# An antibody Fv against a CPXCG cysteine-rich protein

The target was a CPXCG motif-containing cysteine-rich protein from Pseudomonadota, possibly a single domain of it. Its site spanned a set of strands, neighbouring loops and short helical segments, and a helix near the C-terminus. Nothing was tested at the bench: all structures and effects on binding were computed.

Target sequence: MATTIENYFQPGWRDQLHTCAACEWKGSSRAMVMELDEDATEYDCPVCENPMLVVLHPDLAQVRAAAAEGNAEAQEQLDIVASAPRPE

Starting antibody: VH: EVQLVESGGGLVQPDGSLRLSCAVSGYKNILLSWDNWIRQTPGKGLEWVASVNLNGEAYYNPSVKGRITISRDGSKNTFYLQMNSLRAEDTAVYYCAKSFYIDGLNILVVWGQGTLVTVSS VL: DIQLTQSPSSLSASVGDRVTITCRASKSLDEDGLSYLNWYQQKPGRAPKLLIYAASGRISGVPSRFSGSGSGTHFTLTISSLQPEDFATYYCQQELDYPWTFGQGTKVEIK

Backbone model:
């Protein structure tokens, strides 16, 4: 039902238009109802709250791959991870 | 679910020091988040105090610069506000908050319950 | 520093009323197609709760009677049908420039 974005660093996903399967509302994630979860951000239709988009938060492998391709945000994430706590 | 709990508030004399702590639980991935302190008084309302970003860079309200330090202890999932040379005007409820960098915005999504700091002689 | 001025500072309204709160900024909050203006609700003794991000985006768990609009220097928060649980103080907040600043608040009382 909801579209999944598995690559957080994928360009353009924030501007993609989506159509609500339940009520025909159309728009981008910028106009949707946002829900933050541990591993993802969910975006719901602003009219009927039907789930429309799920954006997975990046894992370390994805951060490394995006940084290798020159993504500055991903490089910043690598710097943070190098100083971040170990799993306790 | 991400949860934040402040501690370390209390009564302190002018020119004294306090360290506030914010314990973070329920997170698995810190890659998109900043750590923040916001305070609230009847006279000034809500006031942003300090933030630390993804790279460990700290930002401060000019009103507190030089007296207050935000820091992280990544090994304890905790961040801190060290307050020195405290003044009566620093009396406030202090909230810790996580902001998430989403859609080009740094929005304060998760807040702690607040801890009261009272500076009086 | 960017100043945010809310109107009114307080109001009383009946259940079912439409309530509109305005926030004016001392400079435009628009950049790169975004408006850097958020709205919060705060109930007595509680932390602020994010309602609206980027002028018009609603956060999950926030009732649909809450909506935000505006751009540039003029923004509004609307409660389309006021409910008893909406008794609270509402704040706008900008994140365009440091220091991030909040409006002085609008207290909403239910008759």
């Amino acid at each position: 039902m909801a579209t999944t974005i598995e690559n957080y660093f994928q360009p353009g996903w924030r501007d993609q238009l989506h159509t609500c399967a339940a009520c025909e509302w159309k728009g981008s994630s910028r106009a949707m109802v946002m829900e933050l979860d541990e591993d993802a951000t969910e975006y719901d239709c602003p009219v009927c709250e039907n789930p429309m988009l799920v954006v997975l938060h990046p894992d370390l492998a994805q951060v490394r791959a995006a940084a290798a391709e020159g993504n500055a945000e991903a490089q910043e994430q690598l710097d943070i991870v190098a100083s971040a706590p170990r799993p306790e | 679910e991400v949860q934040l709990v402040e501690s370390g508030g209390g009564l302190v004399q002018p020119d004294g020091s306090l360290r506030l702590s914010c314990a973070v639980s329920g997170y698995k991935n810190i890659l998109l988040s900043w750590d923040n302190w916001i305070r609230q008084t009847p006279g000034k309302g809500l006031e942003w105090v300090a933030s630390v970003n993804l790279n460990g860079e700290a930002y401060y309200n000019p009103s507190v610069k030089g007296r207050i330090t935000i820091s992280r202890d990544g090994s304890k999932n905790t961040f801190y506000l060290q307050m020195n040379s405290l003044r009566a005007e620093d009396t406030a409820v202090y909230y810790c908050a996580k902001s998430f960098y989403i859609d080009g915005l740094n929005i304060l999504v998760v807040w702690g319950q607040g801890t009261l700091v009272t500076v009086s002689s | 520093d960017i100043q945010l001025t809310q109107s009114p500072s307080s109001l009383s309204a009946s259940v079912g009323d439409r309530v509109t709160i305005t926030c004016r900024a001392s400079k435009s909050l628009d950049e790169d197609g975004l408006s850097y203006l958020n709205w919060y609700q705060q109930k007595p003794g509680r932390a602020p709760k994010l309602l609206i991000y980027a002028a018009s985006g609603r956060i999950s768990g926030v009732p649909s009677r809450f909506s935000g609009s505006g751009s540039g220097t003029h923004f509004t928060l609307t409660i389309s049908s006021l409910q008893p649980e909406d008794f609270a103080t509402y704040y706008c907040q900008q994140e365009l420039d440091y220091p991030w600043t909040f409006g002085q608040g609008t207290k909403v009382e239910i008759k």

Residues are numbered sequentially along each chain, not by an antibody scheme. Antibody residues are labelled heavy-chain or light-chain. Each design was built on and compared with the baseline, the best design up to that point.

## CDR-H3 and the light-chain loops

With heavy-chain G104L, the modelled complex seemed more tightly bound. The glycine, in CDR-H3, had made no consistent contact, whereas leucine packed against target Glu73 in the C-terminal helix. Glutamate has a nonpolar stem beneath its charge, and covering it plausibly added useful contact. This design became the baseline.

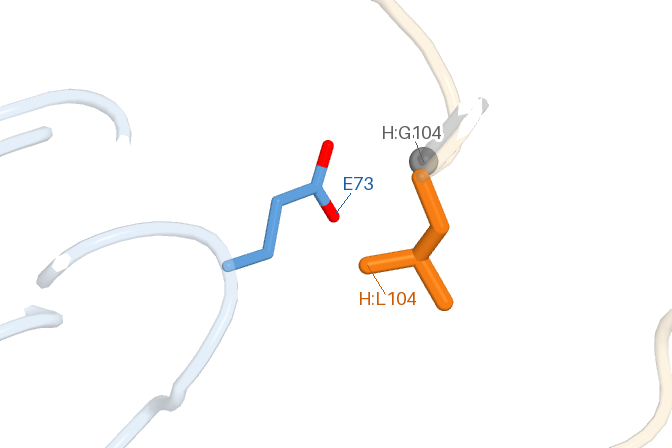
Heavy-chain G104L beside target Glu73, with the old binder laid onto the new pose; in close-ups the old side chain is gray, the new one orange and target residues blue. Dashes in these pictures mark polar contacts in a single prediction; the discussion ignores those that don't recur across predictions.

Light-chain G33L with R58Y gave a worse predicted binder and was dropped. Light-chain Gly33, in CDR-L1, had only grazed target Arg30. Light-chain Arg58, in CDR-L2, had packed on target Val33, hydrogen-bonded to the backbones of Met34 and Pro46, and formed a salt bridge with Glu49. The mutant could not be placed reliably, so its contacts were unknown. Tyrosine cannot supply that salt bridge, but either mutation could have been responsible.

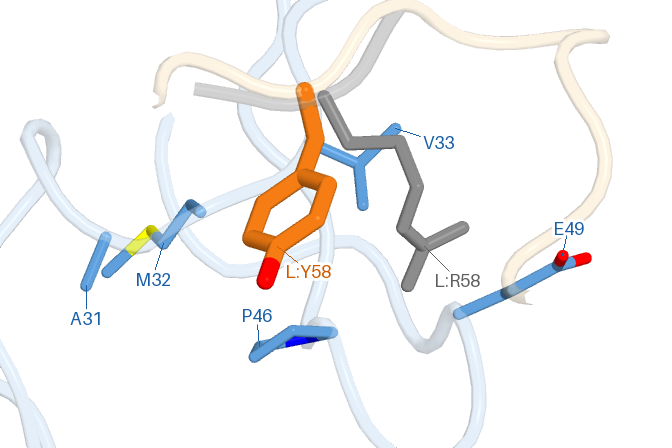
Light-chain R58Y with target Ala31, Met32, Val33, Pro46 and Glu49.

## Around the C-terminal helix

Heavy-chain L31G with N53R was predicted to improve binding. In CDR-H1, the leucine had barely reached target Pro58, and glycine made no lasting contact. In CDR-H2, arginine kept the asparagine's packing on target Ile80 and added a salt bridge to Glu76, a natural match for this acidic helix. Meanwhile, heavy-chain Tyr101 lost its hydrogen bond to Glu76, and heavy-chain Leu104 gained contact with target Arg14. The salt bridge was the likeliest benefit, though this pair alone could not establish it. Both mutations joined the baseline.

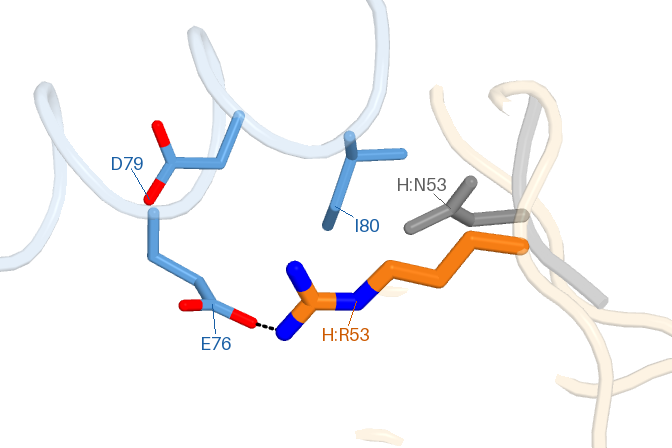
Heavy-chain N53R with target Glu76, Asp79 and Ile80.

With heavy-chain L54I, the complex seemed about as tightly bound in the model. This CDR-H2 side chain moved from target Ala84 to Ile80 and Val81, apparently trading one small hydrophobic contact patch for another. The baseline kept leucine.

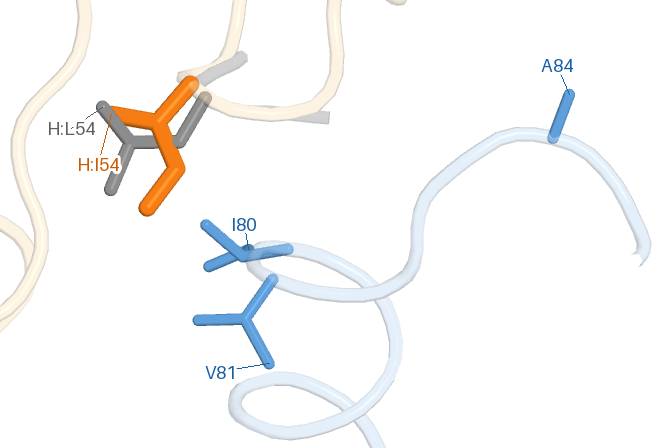
Heavy-chain L54I with target Ile80, Val81 and Ala84.

Heavy-chain L32E with light-chain S56N made a far worse predicted binder and was discarded. The CDR-H1 leucine had packed on target Gln77 and Ile80; glutamate still touched Ile80 but brought its negative charge close to Glu76. In CDR-L2, the serine's hydrogen bond to the backbone of target Arg30 gave way to glancing contact with Arg30 and Ala31. Charge repulsion and the lost bond may both have contributed.

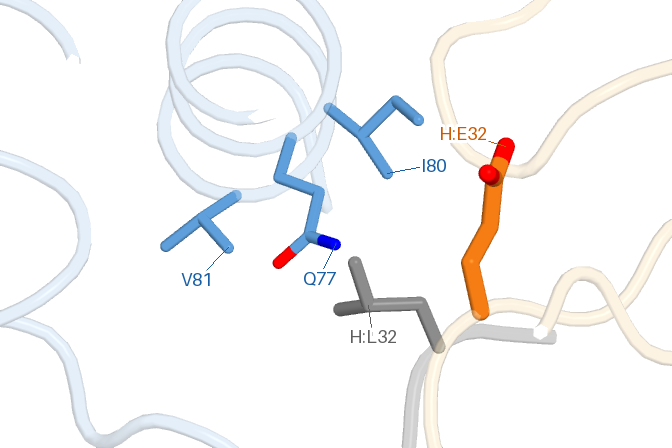
Heavy-chain L32E with target Gln77, Ile80 and Val81.

## The strands and their neighbouring loops

Light-chain R58W was predicted to impair binding severely and was not kept. No trustworthy pose emerged, but this time the position had been changed alone. Tryptophan is bulky and uncharged, so it probably could not replace the arginine's links to target Glu49 and the Pro46 backbone. That reading also fitted the earlier tyrosine design.

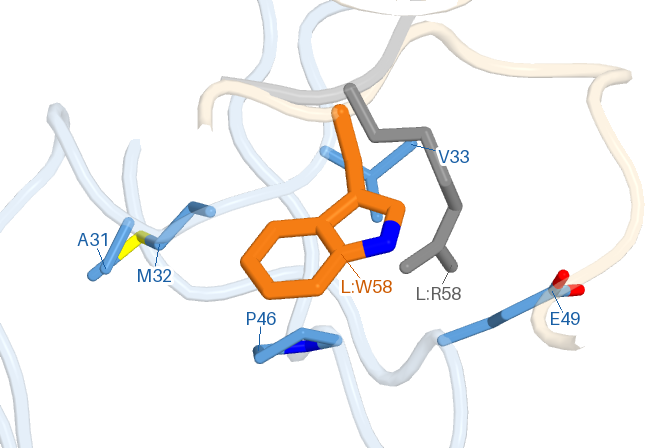
Light-chain R58W with target Ala31, Met32, Val33, Pro46 and Glu49.

With heavy-chain I30V and I102F, the computed complex seemed more tightly bound. In CDR-H3, isoleucine had touched target Tyr8 and Leu36; phenylalanine kept both and also reached Trp13, Thr41, Tyr43, Val55 and His57. A broad ring suits such an aromatic, largely nonpolar pocket. In CDR-H1, the shorter valine loosened the packing on target Leu36 and Asp37.

Elsewhere, heavy-chain Tyr101 gained a hydrogen bond to target Glu73, while heavy-chain Leu104 left target Arg14 and light-chain Ile59 left target Met34. The contacts pointed toward the ring, although it was never tested alone. Both mutations were carried forward.

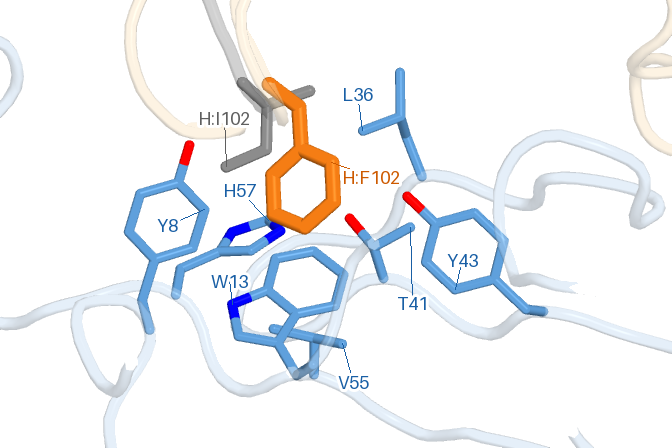
Heavy-chain I102F among target Tyr8, Trp13, Leu36, Thr41, Tyr43, Val55 and His57.

Heavy-chain F100A with F102I yielded a worse predicted binder, leaving the baseline unchanged. Alanine barely reached target Leu36, where phenylalanine had packed, and the restored isoleucine held only Tyr8. The hydrogen bond from heavy-chain Tyr101 to target Glu73 also disappeared. Heavy-chain Asp103 gained a bond to target Tyr43 and light-chain Ile59 regained target Met34, but these apparently did not offset removing two CDR-H3 rings at once.

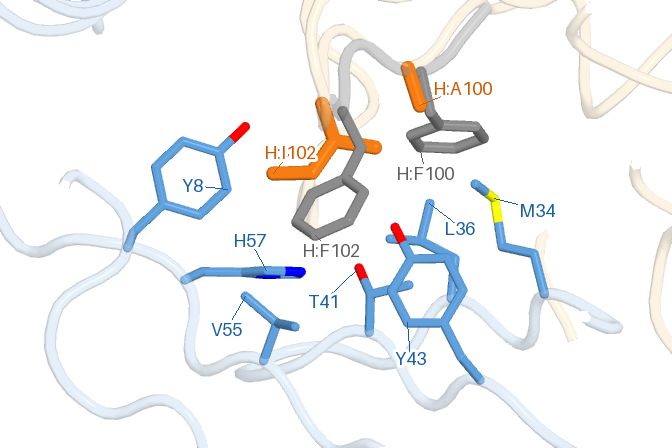
Heavy-chain F102I and F100A with target Tyr8, Met34, Leu36, Tyr43 and His57.

## The polar contacts of CDR-H3

Heavy-chain Y101F appeared to impair binding in the prediction and was set aside. Removing only the hydroxyl cost both the hydrogen bond and the packing with target Glu73, although the ring stayed on Gln77. Heavy-chain Asp103 also lost contact with target Trp13. The hydroxyl probably anchored this part of the loop to the helix.

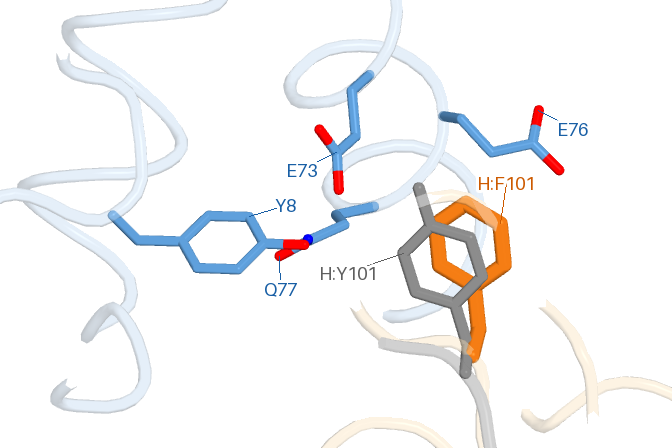
Heavy-chain Y101F with target Tyr8, Glu73, Glu76 and Gln77.

With heavy-chain K28Y and Y101H, the modelled complex seemed more loosely bound, and neither was retained. In CDR-H1, lysine had rested on target Glu38, whereas tyrosine packed on Leu36. Histidine can donate a hydrogen bond but is shorter than tyrosine; it lost target Glu73 and only brushed Glu76 and Gln77. Other contacts shifted, with heavy-chain Leu32 and Phe100 gaining target His57 and heavy-chain Phe102 losing target Leu36. Losing the Glu73 bond echoed Y101F, though K28Y may have shared the blame.

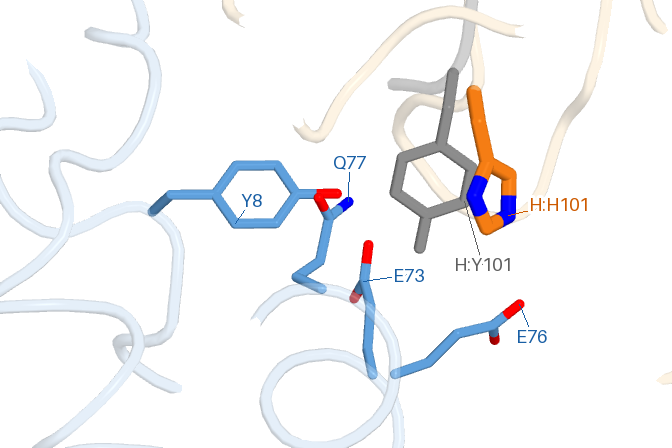
Heavy-chain Y101H with target Tyr8, Glu73, Glu76 and Gln77.

Heavy-chain D103L with light-chain G57E produced a far worse predicted binder and was rejected. The aspartate had formed salt bridges with target Arg14 and Arg30, packed on Trp13 and Arg14, and made a backbone hydrogen bond to Tyr8. The CDR-L2 glycine had lain just within reach of target Arg30 and Met32. The mutant's pose was too uncertain to interpret. Leucine cannot balance two arginines, but glutamate might also have crowded the space beside the glycine.

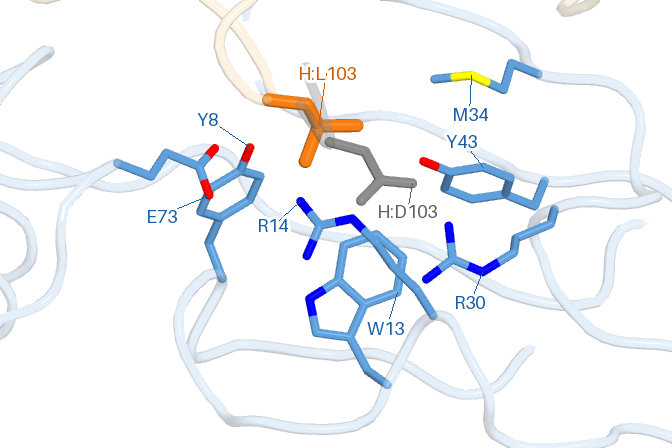
Heavy-chain D103L with target Tyr8, Trp13, Arg14, Arg30 and Tyr43.

## The rim of the site

Heavy-chain N55T with F100Y was predicted to impair binding, so the baseline stood. The CDR-H2 asparagine had packed on target Ile80 and Ser83, while threonine only skimmed Asp79 and Ser83. Tyrosine preserved the phenylalanine's contact with target Leu36, yet neighbouring heavy-chain Tyr101 lost target Glu73 altogether. A looser hold on the helix was a plausible cause, without showing which mutation produced it.

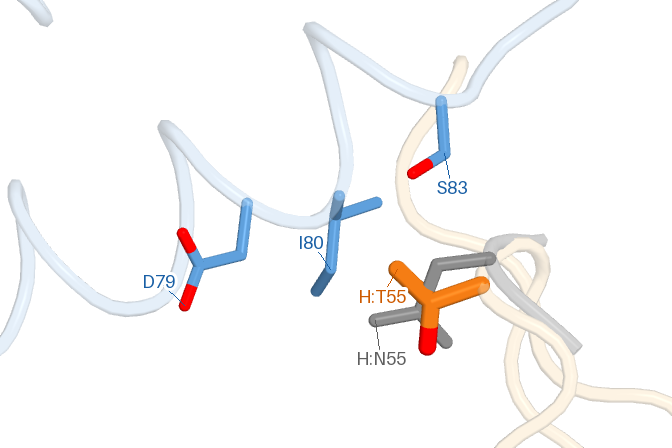
Heavy-chain N55T with target Asp79, Ile80 and Ser83.

With heavy-chain G31L, the complex seemed just as tightly bound in the prediction, and glycine stayed. Glycine had barely met target Glu38 and His57; the restored leucine packed on Val81. Heavy-chain Asn55 gained target Ala84, while heavy-chain Leu104 lost target Glu73. This neutral reversal suggested that N53R had supplied the earlier paired gain.

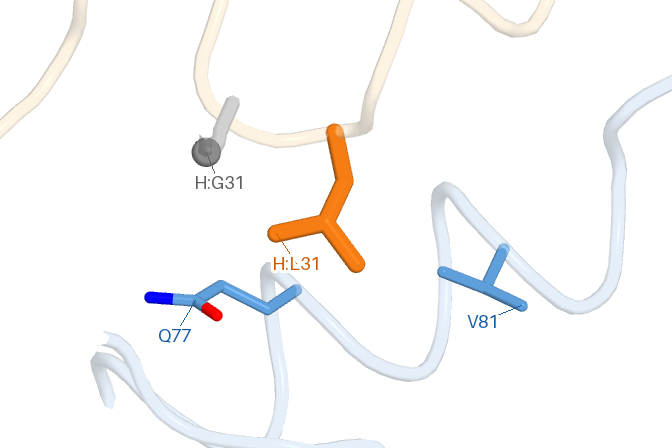
Heavy-chain G31L with target Gln77 and Val81, the old binder laid onto the new pose.

Heavy-chain L54M brought no appreciable change in predicted binding and was not adopted. Leucine had packed on target Ile80 and Ala84, whereas the flexible methionine scarcely touched Ile80. Together with the isoleucine result, this suggested that exact packing here mattered little.

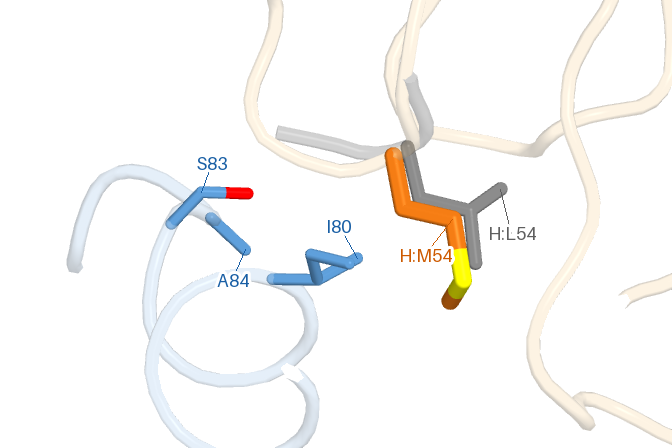
Heavy-chain L54M with target Ile80, Ser83 and Ala84.

Heavy-chain N55Y with light-chain S56G appeared to impair binding in the model, and both were dropped. Tyrosine exchanged the asparagine's contacts with target Ile80 and Ser83 for packing on Ala84 and Pro85, plus a backbone hydrogen bond with Ala84. Glycine lost the serine's faint contact with target Arg30. Heavy-chain Arg53 also lost its salt bridge to target Glu76, and heavy-chain Tyr101 its bond to target Glu73. New contacts at the helix end apparently did not repay those losses.

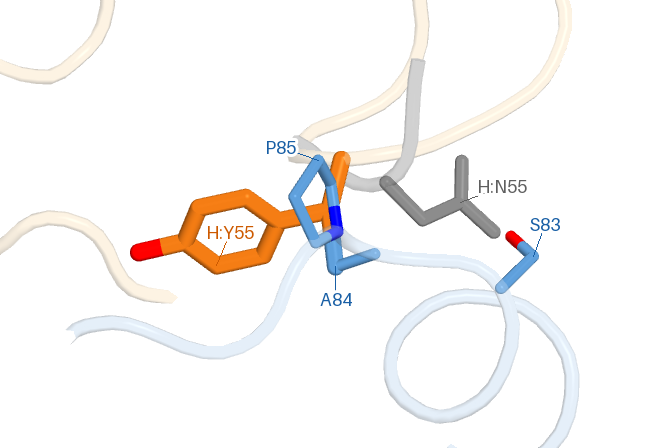
Heavy-chain N55Y with target Ser83, Ala84 and Pro85, the old binder laid onto the new pose.

With heavy-chain V109T and light-chain L34I, the computed complex seemed about as tightly bound. The CDR-H3 valine had hardly touched target Leu36, so threonine gave up little by making no stable contact. In CDR-L1, isoleucine packed on target Arg30 as leucine had. The baseline was unchanged.

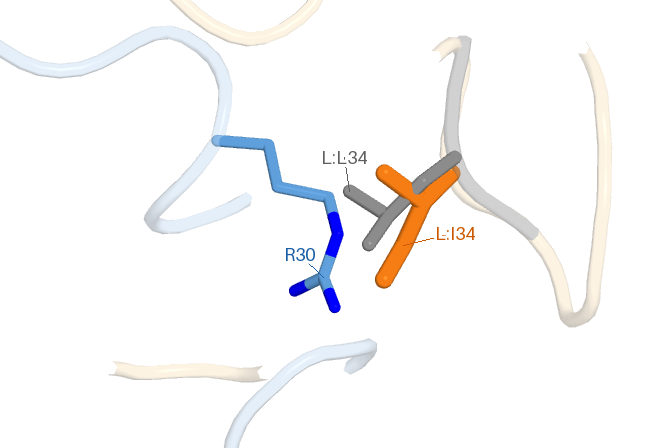
Light-chain L34I beside target Arg30.

## The resulting interface

The best design carried heavy-chain I30V, L31G, N53R, I102F and G104L, with the original light chain. It was predicted to bind far better than the starting antibody, although its modelled interface was only moderately confident.

Best design: VH: EVQLVESGGGLVQPDGSLRLSCAVSGYKNVGLSWDNWIRQTPGKGLEWVASVRLNGEAYYNPSVKGRITISRDGSKNTFYLQMNSLRAEDTAVYYCAKSFYFDLLNILVVWGQGTLVTVSS VL: DIQLTQSPSSLSASVGDRVTITCRASKSLDEDGLSYLNWYQQKPGRAPKLLIYAASGRISGVPSRFSGSGSGTHFTLTISSLQPEDFATYYCQQELDYPWTFGQGTKVEIK

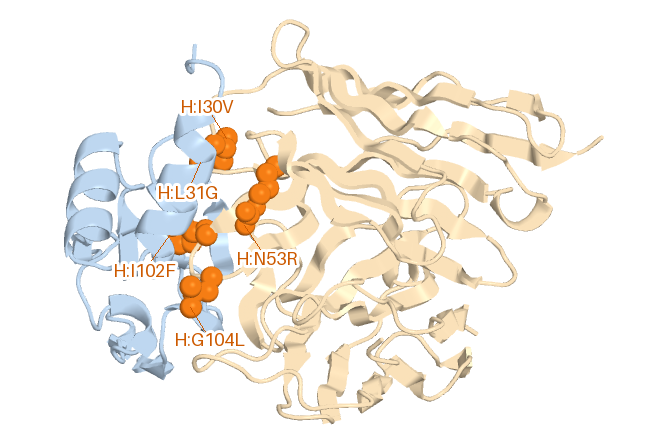
The whole final complex, with the target pale blue, the binder pale orange and side chains that differ from the start as orange spheres.

The predictions favored an aromatic CDR-H3 against the target's strands, with heavy-chain Phe102 in the pocket lined by Tyr8, Trp13, Tyr43 and Val55, and heavy-chain Phe100 on Leu36. Along the target's C-terminal helix, they favored heavy-chain Tyr101 donating a hydrogen bond to Glu73, heavy-chain Leu104 packing beside it, and heavy-chain Leu32 and Asn55 against Ile80.

They also favored complementary charges: heavy-chain Arg53 at target Glu76, heavy-chain Asp103 between target Arg14 and Arg30, and light-chain Arg58 at target Glu49, supported by light-chain backbone bonds to target Met34. Evidence from single mutations was clearest for light-chain Arg58 and heavy-chain Tyr101 and Leu104; the rest relied largely on paired changes.

Heavy-chain positions 31, 54 and 109 and light-chain position 34 tolerated the substitutions tried. The predictions argued against placing an acid near target Glu76, shrinking the two CDR-H3 phenylalanines, removing the hydroxyl of heavy-chain Tyr101, or replacing a salt-bridging side chain with an uncharged, bulky one.